# Editing a nanobody against a DUF5622 domain-containing protein

Target, a DUF5622 domain-containing protein from Thermoprotei: MGLKHGKFIYVERADGFYVKVRLLKVRFGKKGKSSGDFNNPQNYVVLPFKTRKPPASAVVVKGQDLPDEVRRLVDAV

Starting nanobody, numbered sequentially rather than by an antibody scheme: QVQLVESGGGLVQPGGSLRLSCAASGSTLSIYNTGWYRQAPGEQRESVASMLNDGETYYADSVKGRFTISRDNAKNTVALQMNSLKPEDTAVYYCHALPPSPSAAASYWGQGTQVTVSS

A model of the two together, with the target as the first chain:
């Protein structure tokens, strides 16, 4: 039912890297339930960590799905 | 206006060890999420290890079990202990301080320190 529940996502960048991001009071899809305000940048902690090969089970999102402030930090990684 | 200065790089034989240090001034480093990155000639800069302000750590698969990131709040430093070094670890290593909140958009990079692993 939906995406794997977890406290991390990976944000895909155009340069082929994926940036790890911790979710605070937001979860991506399990049982059709979303919780938290996805537009609140304070629900995201951008890690200074990028990879070309995220884990196979990882939830991957595009930067356009995130608040602009979060995307800017993702691009700085 | 945070400044980061890396040190501890050098030439070492395969299997050797080095300890890199990232010293911060202008702010308390422990409020940031800090990362070590490296860049070999002709390659893109890649992540090596990171430590969040809450102390959680993350490592690239290529360095797990060999490298350890740590923080010394009294010295305002983050260190990278590098053991069992291999020629493919040869690179310029950079320290990066990323704010924990997207509202503070500024991040800071150090100048880099060269690590060369060669016989």
């Amino acid at each position: 039912m939906g995406l794997k529940h977890g406290k991390f996502i990976y944000v895909e960048r155009a340069d082929g890297f994926y940036v790890k991001v911790r979710l605070l009071k937001v979860r991506f899809g399990k049982k059709g339930k979303s919780s938290g305000d996805f537009n609140n940048p304070q629900n995201y902690v951008v890690l200074p960590f990028k990879t070309r090969k995220p884990p196979a089970s990882a939830v991957v999102v595009k930067g356009q799905d995130l608040p602009d402030e979060v995307r800017r930090l993702v691009d700085a990684v | 206006q945070v400044q980061l200065v890396e040190s501890g790089g050098g030439l070492v034989q395969p299997g050797g060890s080095l300890r890199l240090s990232c010293a911060a001034s202008g702010s308390t480093l422990s409020i940031y999420n800090t990362g070590w990155y490296r860049q070999a000639p002709g390659e893109q800069r890649e992540s090596v290890a990171s430590m969040l302000n809450d102390g959680e750590t993350y490592y690239a698969d290529s360095v797990k079990g060999r490298f350890t990131i740590s923080r010394d709040n009294a010295k305002n430093t983050v260190a990278l202990q590098m053991n069992s070094l291999k020629p493919e670890d040869t690179a310029v290593y950079y320290c990066h301080a990323l704010p924990p909140s997207p509202s503070a958009a500024a991040s800071y990079w150090g100048q880099g320190t060269q690590v060369t692993v060669s016989s």

All structures and outcomes here are computed predictions, untested by experiment.

## Round 1: G35I, L98I and P102Y

With G35I in CDR1 and L98I and P102Y in CDR3, the nanobody is predicted to bind far worse. Originally, binder L98 lies against target V46, L47 and P48, while binder P102 nestles among target P41, E69, V70 and L73. Binder G35 grazes target P48. Bulkier or differently branched side chains may crowd these sites, but the variant has no reliable pose to inspect. The starting design remains the template, the best so far, which changes only when a round improves on it.

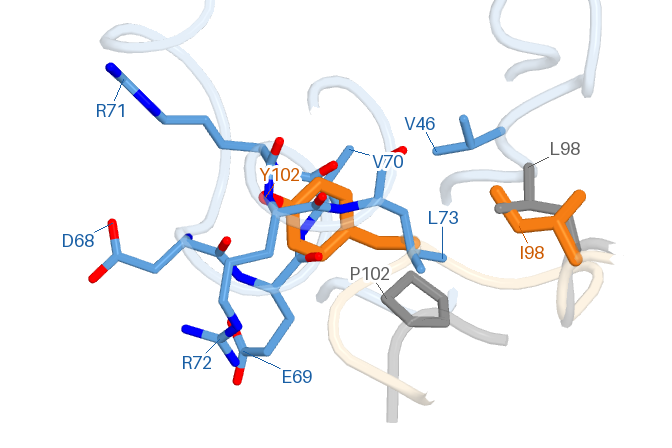
P102Y and L98I laid onto the earlier pose near target V46, V70 and L73, with old side chains gray, new ones orange and target residues blue. In every panel, a dashed line is a polar contact in that particular model; some don't hold up in repeat predictions, and the text doesn't count them.

## Round 2: S50G and D54K

The CDR2 edits S50G and D54K are expected to enhance affinity. Binder S50 rests on target P48 and F49, whereas glycine only brushes P48. Binder D54 forms a salt bridge with target R22, while the positively charged lysine finds no steady partner.

These local losses do not explain the gain. Elsewhere, binder Q44 and H96 acquire hydrogen bonds to the backbone of target D15 and A76, respectively, so the nanobody may settle a little differently. Both edits enter the template.

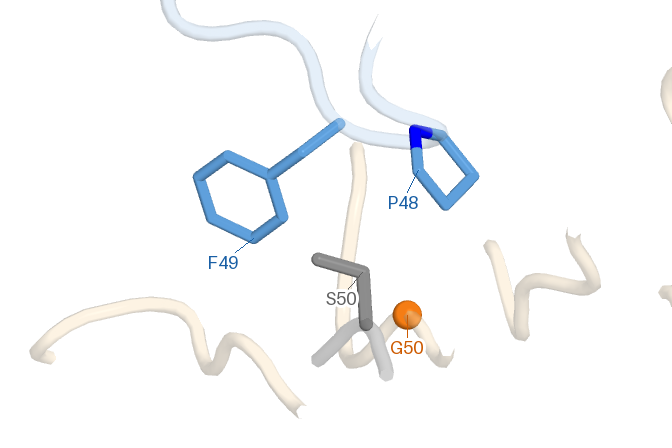
S50G beside target P48 and F49.

## Round 3: G50S, E56D and S107G

Combining G50S, E56D and S107G sharply reduces predicted affinity. In the template, binder E56 in CDR2 holds the remaining salt bridge to target R22, and binder S107 in CDR3 skims target A76. Aspartate keeps the charge with less reach, while serine returns a hydroxyl to the spot beside target P48. With no dependable pose, the cause stays open.

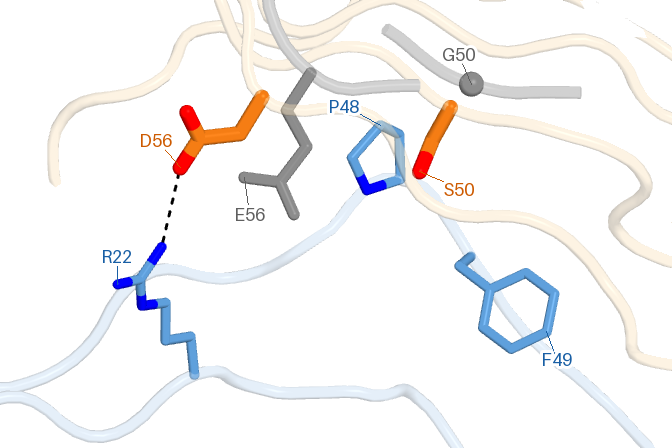
E56D and G50S with target R22, P48 and F49.

## Round 4: E56D, H96V and P102K

A variant carrying E56D, H96V and P102K is predicted to bind much worse. Besides shortening the acid facing target R22, it removes the CDR3 histidine that hydrogen-bonds to target A76. It also puts a charge where binder P102 meets target V70 and L73, plausibly a poor match for those nonpolar residues, although the new contacts are uncertain.

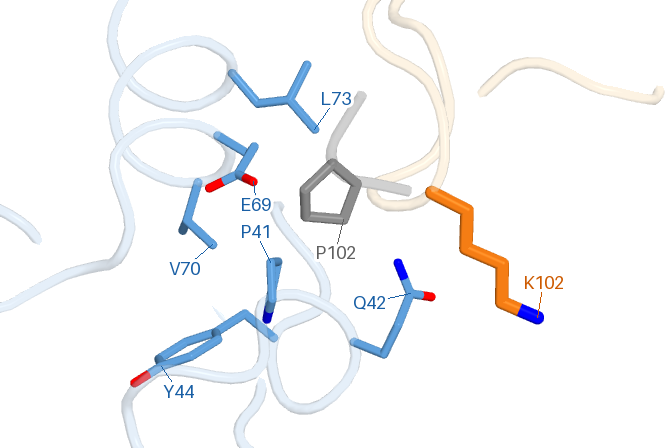
P102K laid onto the earlier pose among target P41, E69, V70 and L73.

## Round 5: L52R, Y59R and L98A

Expected affinity falls steeply with L52R, Y59R and L98A. Binder L52 in CDR2 covers target L47 and P48, binder Y59 grazes target F49, and binder L98 now meets target V46, L73 and V77. No trustworthy pose emerges. The arginines bring charge toward a hydrophobic surface and alanine removes most of a packing side chain, either of which could hurt.

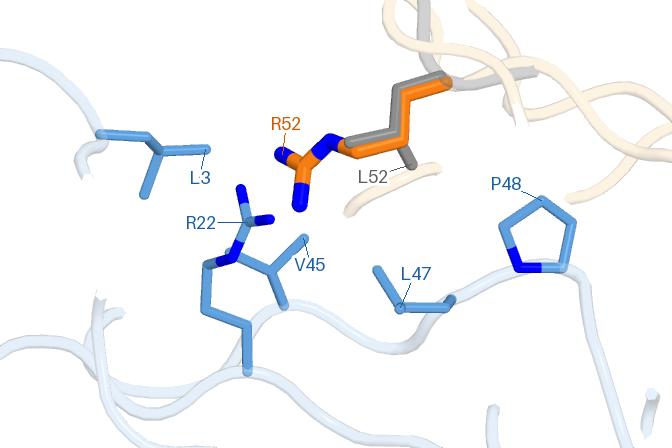
L52R overlaid on the earlier pose near target R22, L47 and P48.

## Round 6: G50A, L52S and Y58F

With G50A, L52S and Y58F, all in CDR2, the design is predicted to bind better. The methyl group of binder A50 restores packing against target P48 and F49. Binder S52 gives up the leucine's hold on target L47 and P48, while binder N33 and L98 gain contact with that L47.

Binder Y58 hydrogen-bonds to target R22 and lies on L47 and F49. Phenylalanine loses the bond but adds target F8 and K20. This largely hydrophobic patch seems to suit side chains without hydroxyls, though no single edit can be credited. All three join the template.

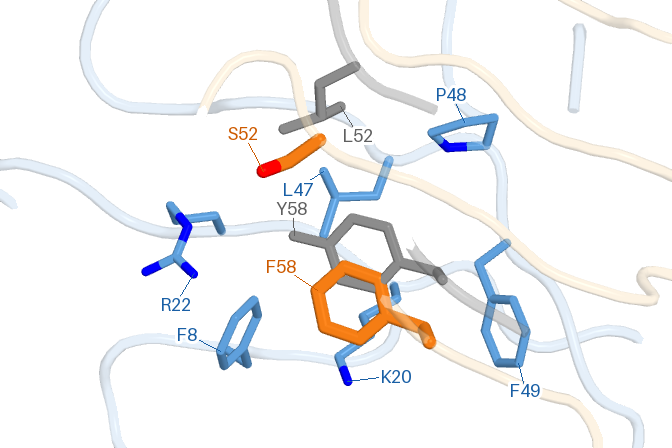
Y58F and L52S with target F8, K20, R22, L47 and F49.

## Round 7: N33L, T34D and Y59G

Together, N33L, T34D and Y59G are expected to reduce affinity greatly. Binder N33 in CDR1 sits against target L47 and P48, while binder T34 and Y59 make only glancing contact. The variant cannot be placed reliably. A changed shape at 33, a new charge at 34 or a more flexible backbone at 59 could each be responsible.

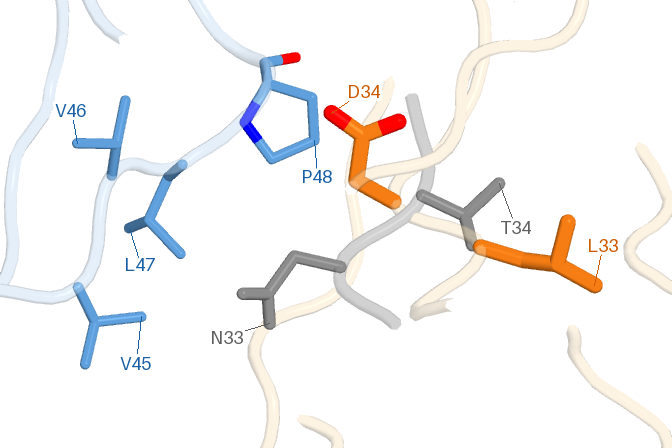
N33L and T34D laid onto the earlier pose beside target V45 through P48.

## Round 8: N33S, T57I and F58Y

Predicted binding is far worse after N33S, T57I and F58Y. The smaller serine at binder position 33 keeps target P48 but loses L47. Binder position 57 has no steady contact before or after, and tyrosine at 58 touches the same residues as phenylalanine. These modest changes do not account for so large a drop.

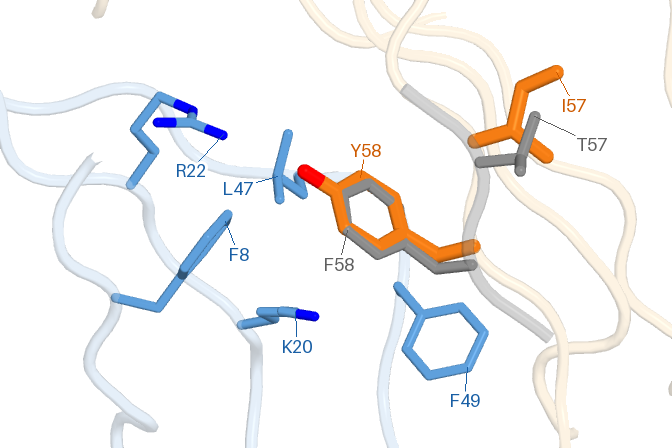
F58Y and T57I with target F8, K20, L47 and F49.

## Round 9: N33D and Y59L

The pair N33D and Y59L is predicted to make binding much worse. Aspartate is nearly the shape of asparagine, but it would place a charge against nonpolar target L47 and P48, where shedding water is costly. That remains an inference, since the pose is unresolved and binder Y59, at the edge of target F49, changes too.

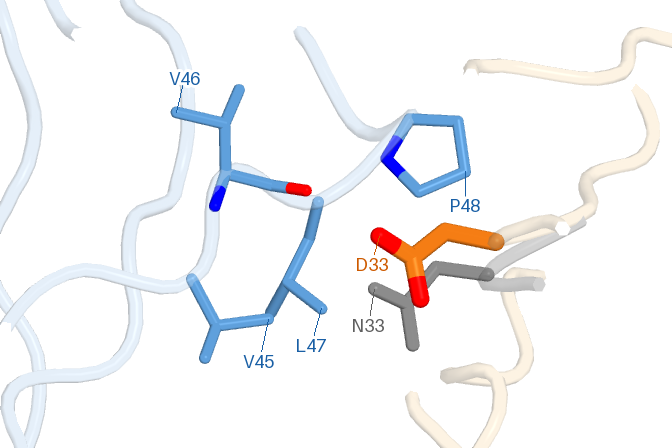
N33D beside target V46, L47 and P48.

## Round 10: F58Y, P99S and P102V

F58Y, P99S and P102V are expected to reduce affinity. Each thins a contact: binder Y58 loses target F8, binder S99 only skims the target L73 that proline rests on, and binder V102 loses target Y44. Valine keeps target P41, E69, V70 and L73, so a compact nonpolar residue may partly stand in for proline.

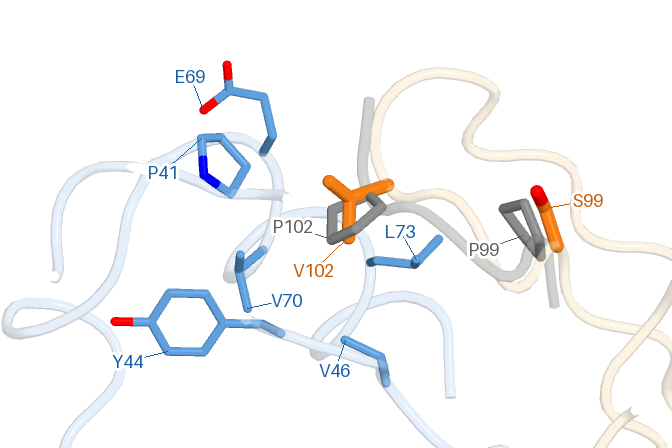
P102V and P99S with target P41, Y44, V70 and L73.

## Round 11: T34H, L98Y and S101T

The nanobody is predicted to bind far worse with T34H, L98Y and S101T. It adopts a different pose, in which binder Y98 meets target L73 instead of V46, L47 and P48. Binder H34 has no stable partner, and binder T101 grazes target N40 and P41. The aromatic ring may be too large for the leucine's site.

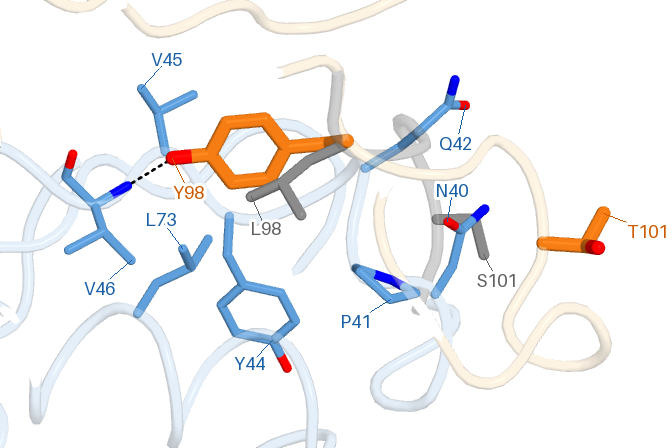
L98Y and S101T near target N40, P41, V46 and L73, with the old binder laid onto the new pose.

## Round 12: T34L, E56T and P99S

T34L, E56T and P99S leave expected affinity about the same. Binder position 34 stays marginal, threonine at 56 gives up the salt bridge to target R22, and serine at 99 loosens contact with target L73. Neither the bridge nor this proline therefore appears essential, although a new hydrogen bond from binder N33 to the backbone of target V46 may compensate. Loss of the bridge alone is thus unlikely to explain rounds 3 and 4. The template is unchanged.

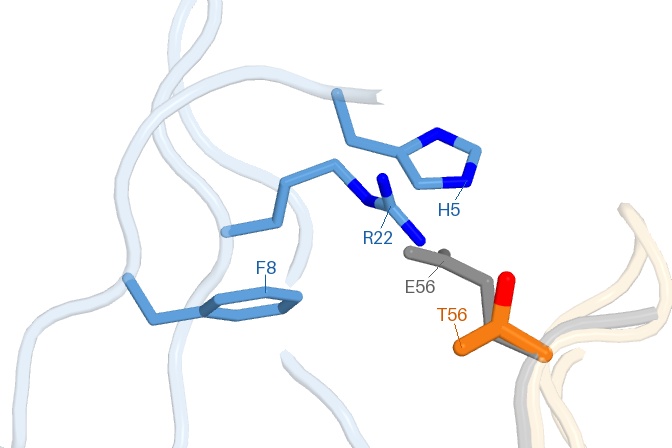
E56T with target H5, F8 and R22.

## Round 13: E56W, L98Y and P100L

A large loss of predicted affinity follows E56W, L98Y and P100L. All add bulk: binder position 56 faces target R22, 98 faces target V46 through P48, and 100 borders target Y44 and V45. No credible pose results, but the recurrence of L98Y adds to the suspicion that tyrosine fits poorly.

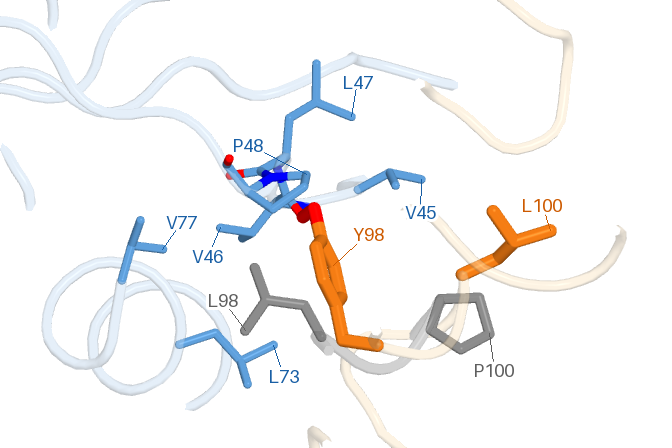
L98Y and P100L with target V45 through P48, L73 and V77.

## Round 14: N33D and P100K

With N33D and P100K, binding is predicted to be much worse. A charge again replaces the neutral amide beside target L47 and P48. Binder P100 hardly contacts the target, but its ring may help shape CDR3. Lacking a reliable pose, this round cannot separate the two effects.

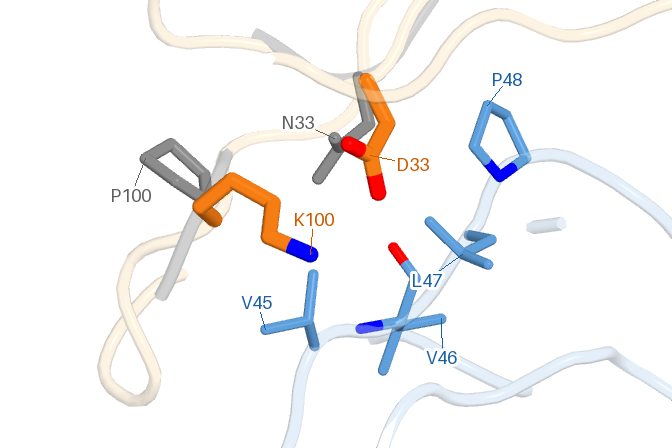
N33D and P100K overlaid on the earlier pose near target V45 through P48.

## Round 15: N33T and S101T

N33T and S101T are expected to reduce affinity severely. Threonine branches close to the backbone and may not fit where binder N33 meets target L47 and P48. Binder S101 only brushes target Q42 and L73, which makes position 33 the likelier cause, though the variant's placement is uncertain.

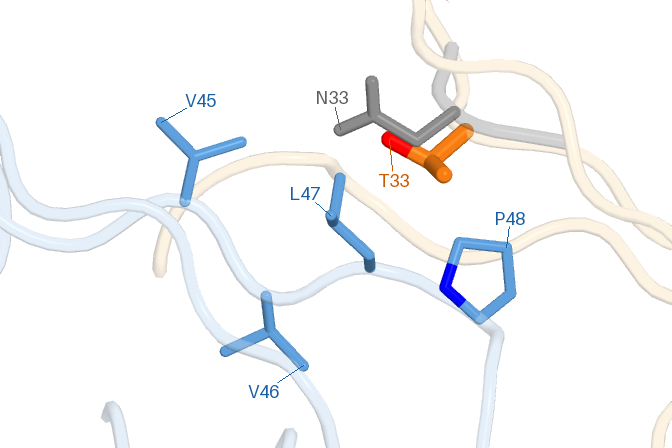
N33T beside target V45 through P48.

## Round 16: F58L and P99L

The variant with F58L and P99L is predicted to bind far worse. Binder F58 spreads its ring across target F8, K20, L47 and F49, and binder P99 leans on target L73. Both positions stay nonpolar, yet no convincing pose remains, suggesting that shape matters as well as hydrophobicity.

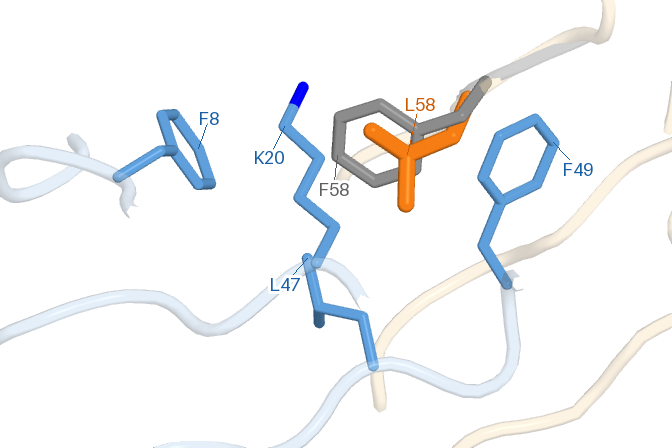
F58L among target F8, K20, L47 and F49.

## Round 17: L98I, S101P and P102M

Editing CDR3 with L98I, S101P and P102M greatly lowers expected affinity. Binder I98 keeps target P48 and gains L73, but loses V46 and L47. The new proline at 101 takes over target P41, Y44, V70 and L73, leaving binder M102 against target P41 and Q42. The loop appears to shift, and filling the proline site from a neighbouring position does not make up for the changes.

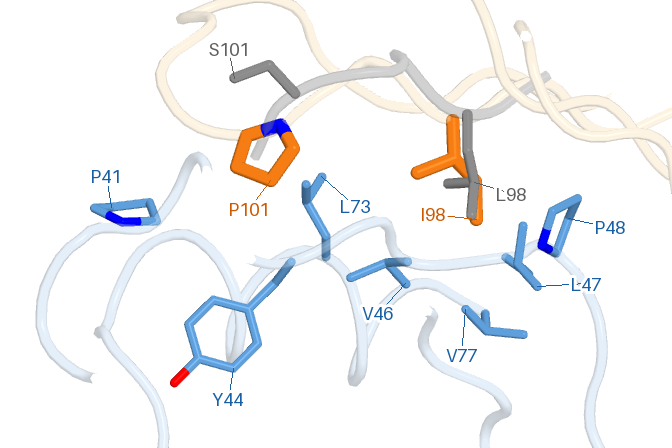
L98I and S101P with target P41, Y44, V46, P48 and L73.

## The final design

The best design is the template from round 6: QVQLVESGGGLVQPGGSLRLSCAASGSTLSIYNTGWYRQAPGEQRESVAAMSNKGETFYADSVKGRFTISRDNAKNTVALQMNSLKPEDTAVYYCHALPPSPSAAASYWGQGTQVTVSS

It carries S50A, L52S, D54K and Y58F, all in CDR2. Its interface is modelled with confidence, and it is predicted to bind far better than the starting nanobody.

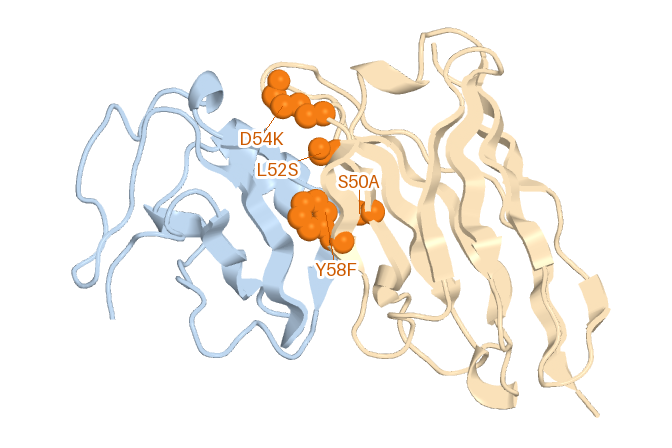
The final complex, with the target pale blue, the binder pale orange and side chains that differ from the start as orange spheres.

## What this target wants from a binder

The predictions favor close, mostly nonpolar packing around target V46 through F49. On the binder, that means a small alanine at 50, phenylalanine at 58, leucine at 98 and neutral asparagine at 33. Proline at binder position 102 suits the adjoining site formed by target P41, Y44, E69, V70 and L73.

The binder's framework adds hydrogen bonds: Y37 to the backbone of target P48, R45 and S47 to target K50, and Q44 to target R52. These positions are never edited, so their tolerance is unknown. Binder E56 pairs with target R22 and binder P99 covers target L73, but both seem replaceable in at least one combination.

The predictions argue against adding charge beside the hydrophobic surface, enlarging or reshaping the central CDR3 contacts, and replacing binder N33, F58, L98 or P102. Because every round combines edits, these preferences rest on recurring patterns rather than isolated tests.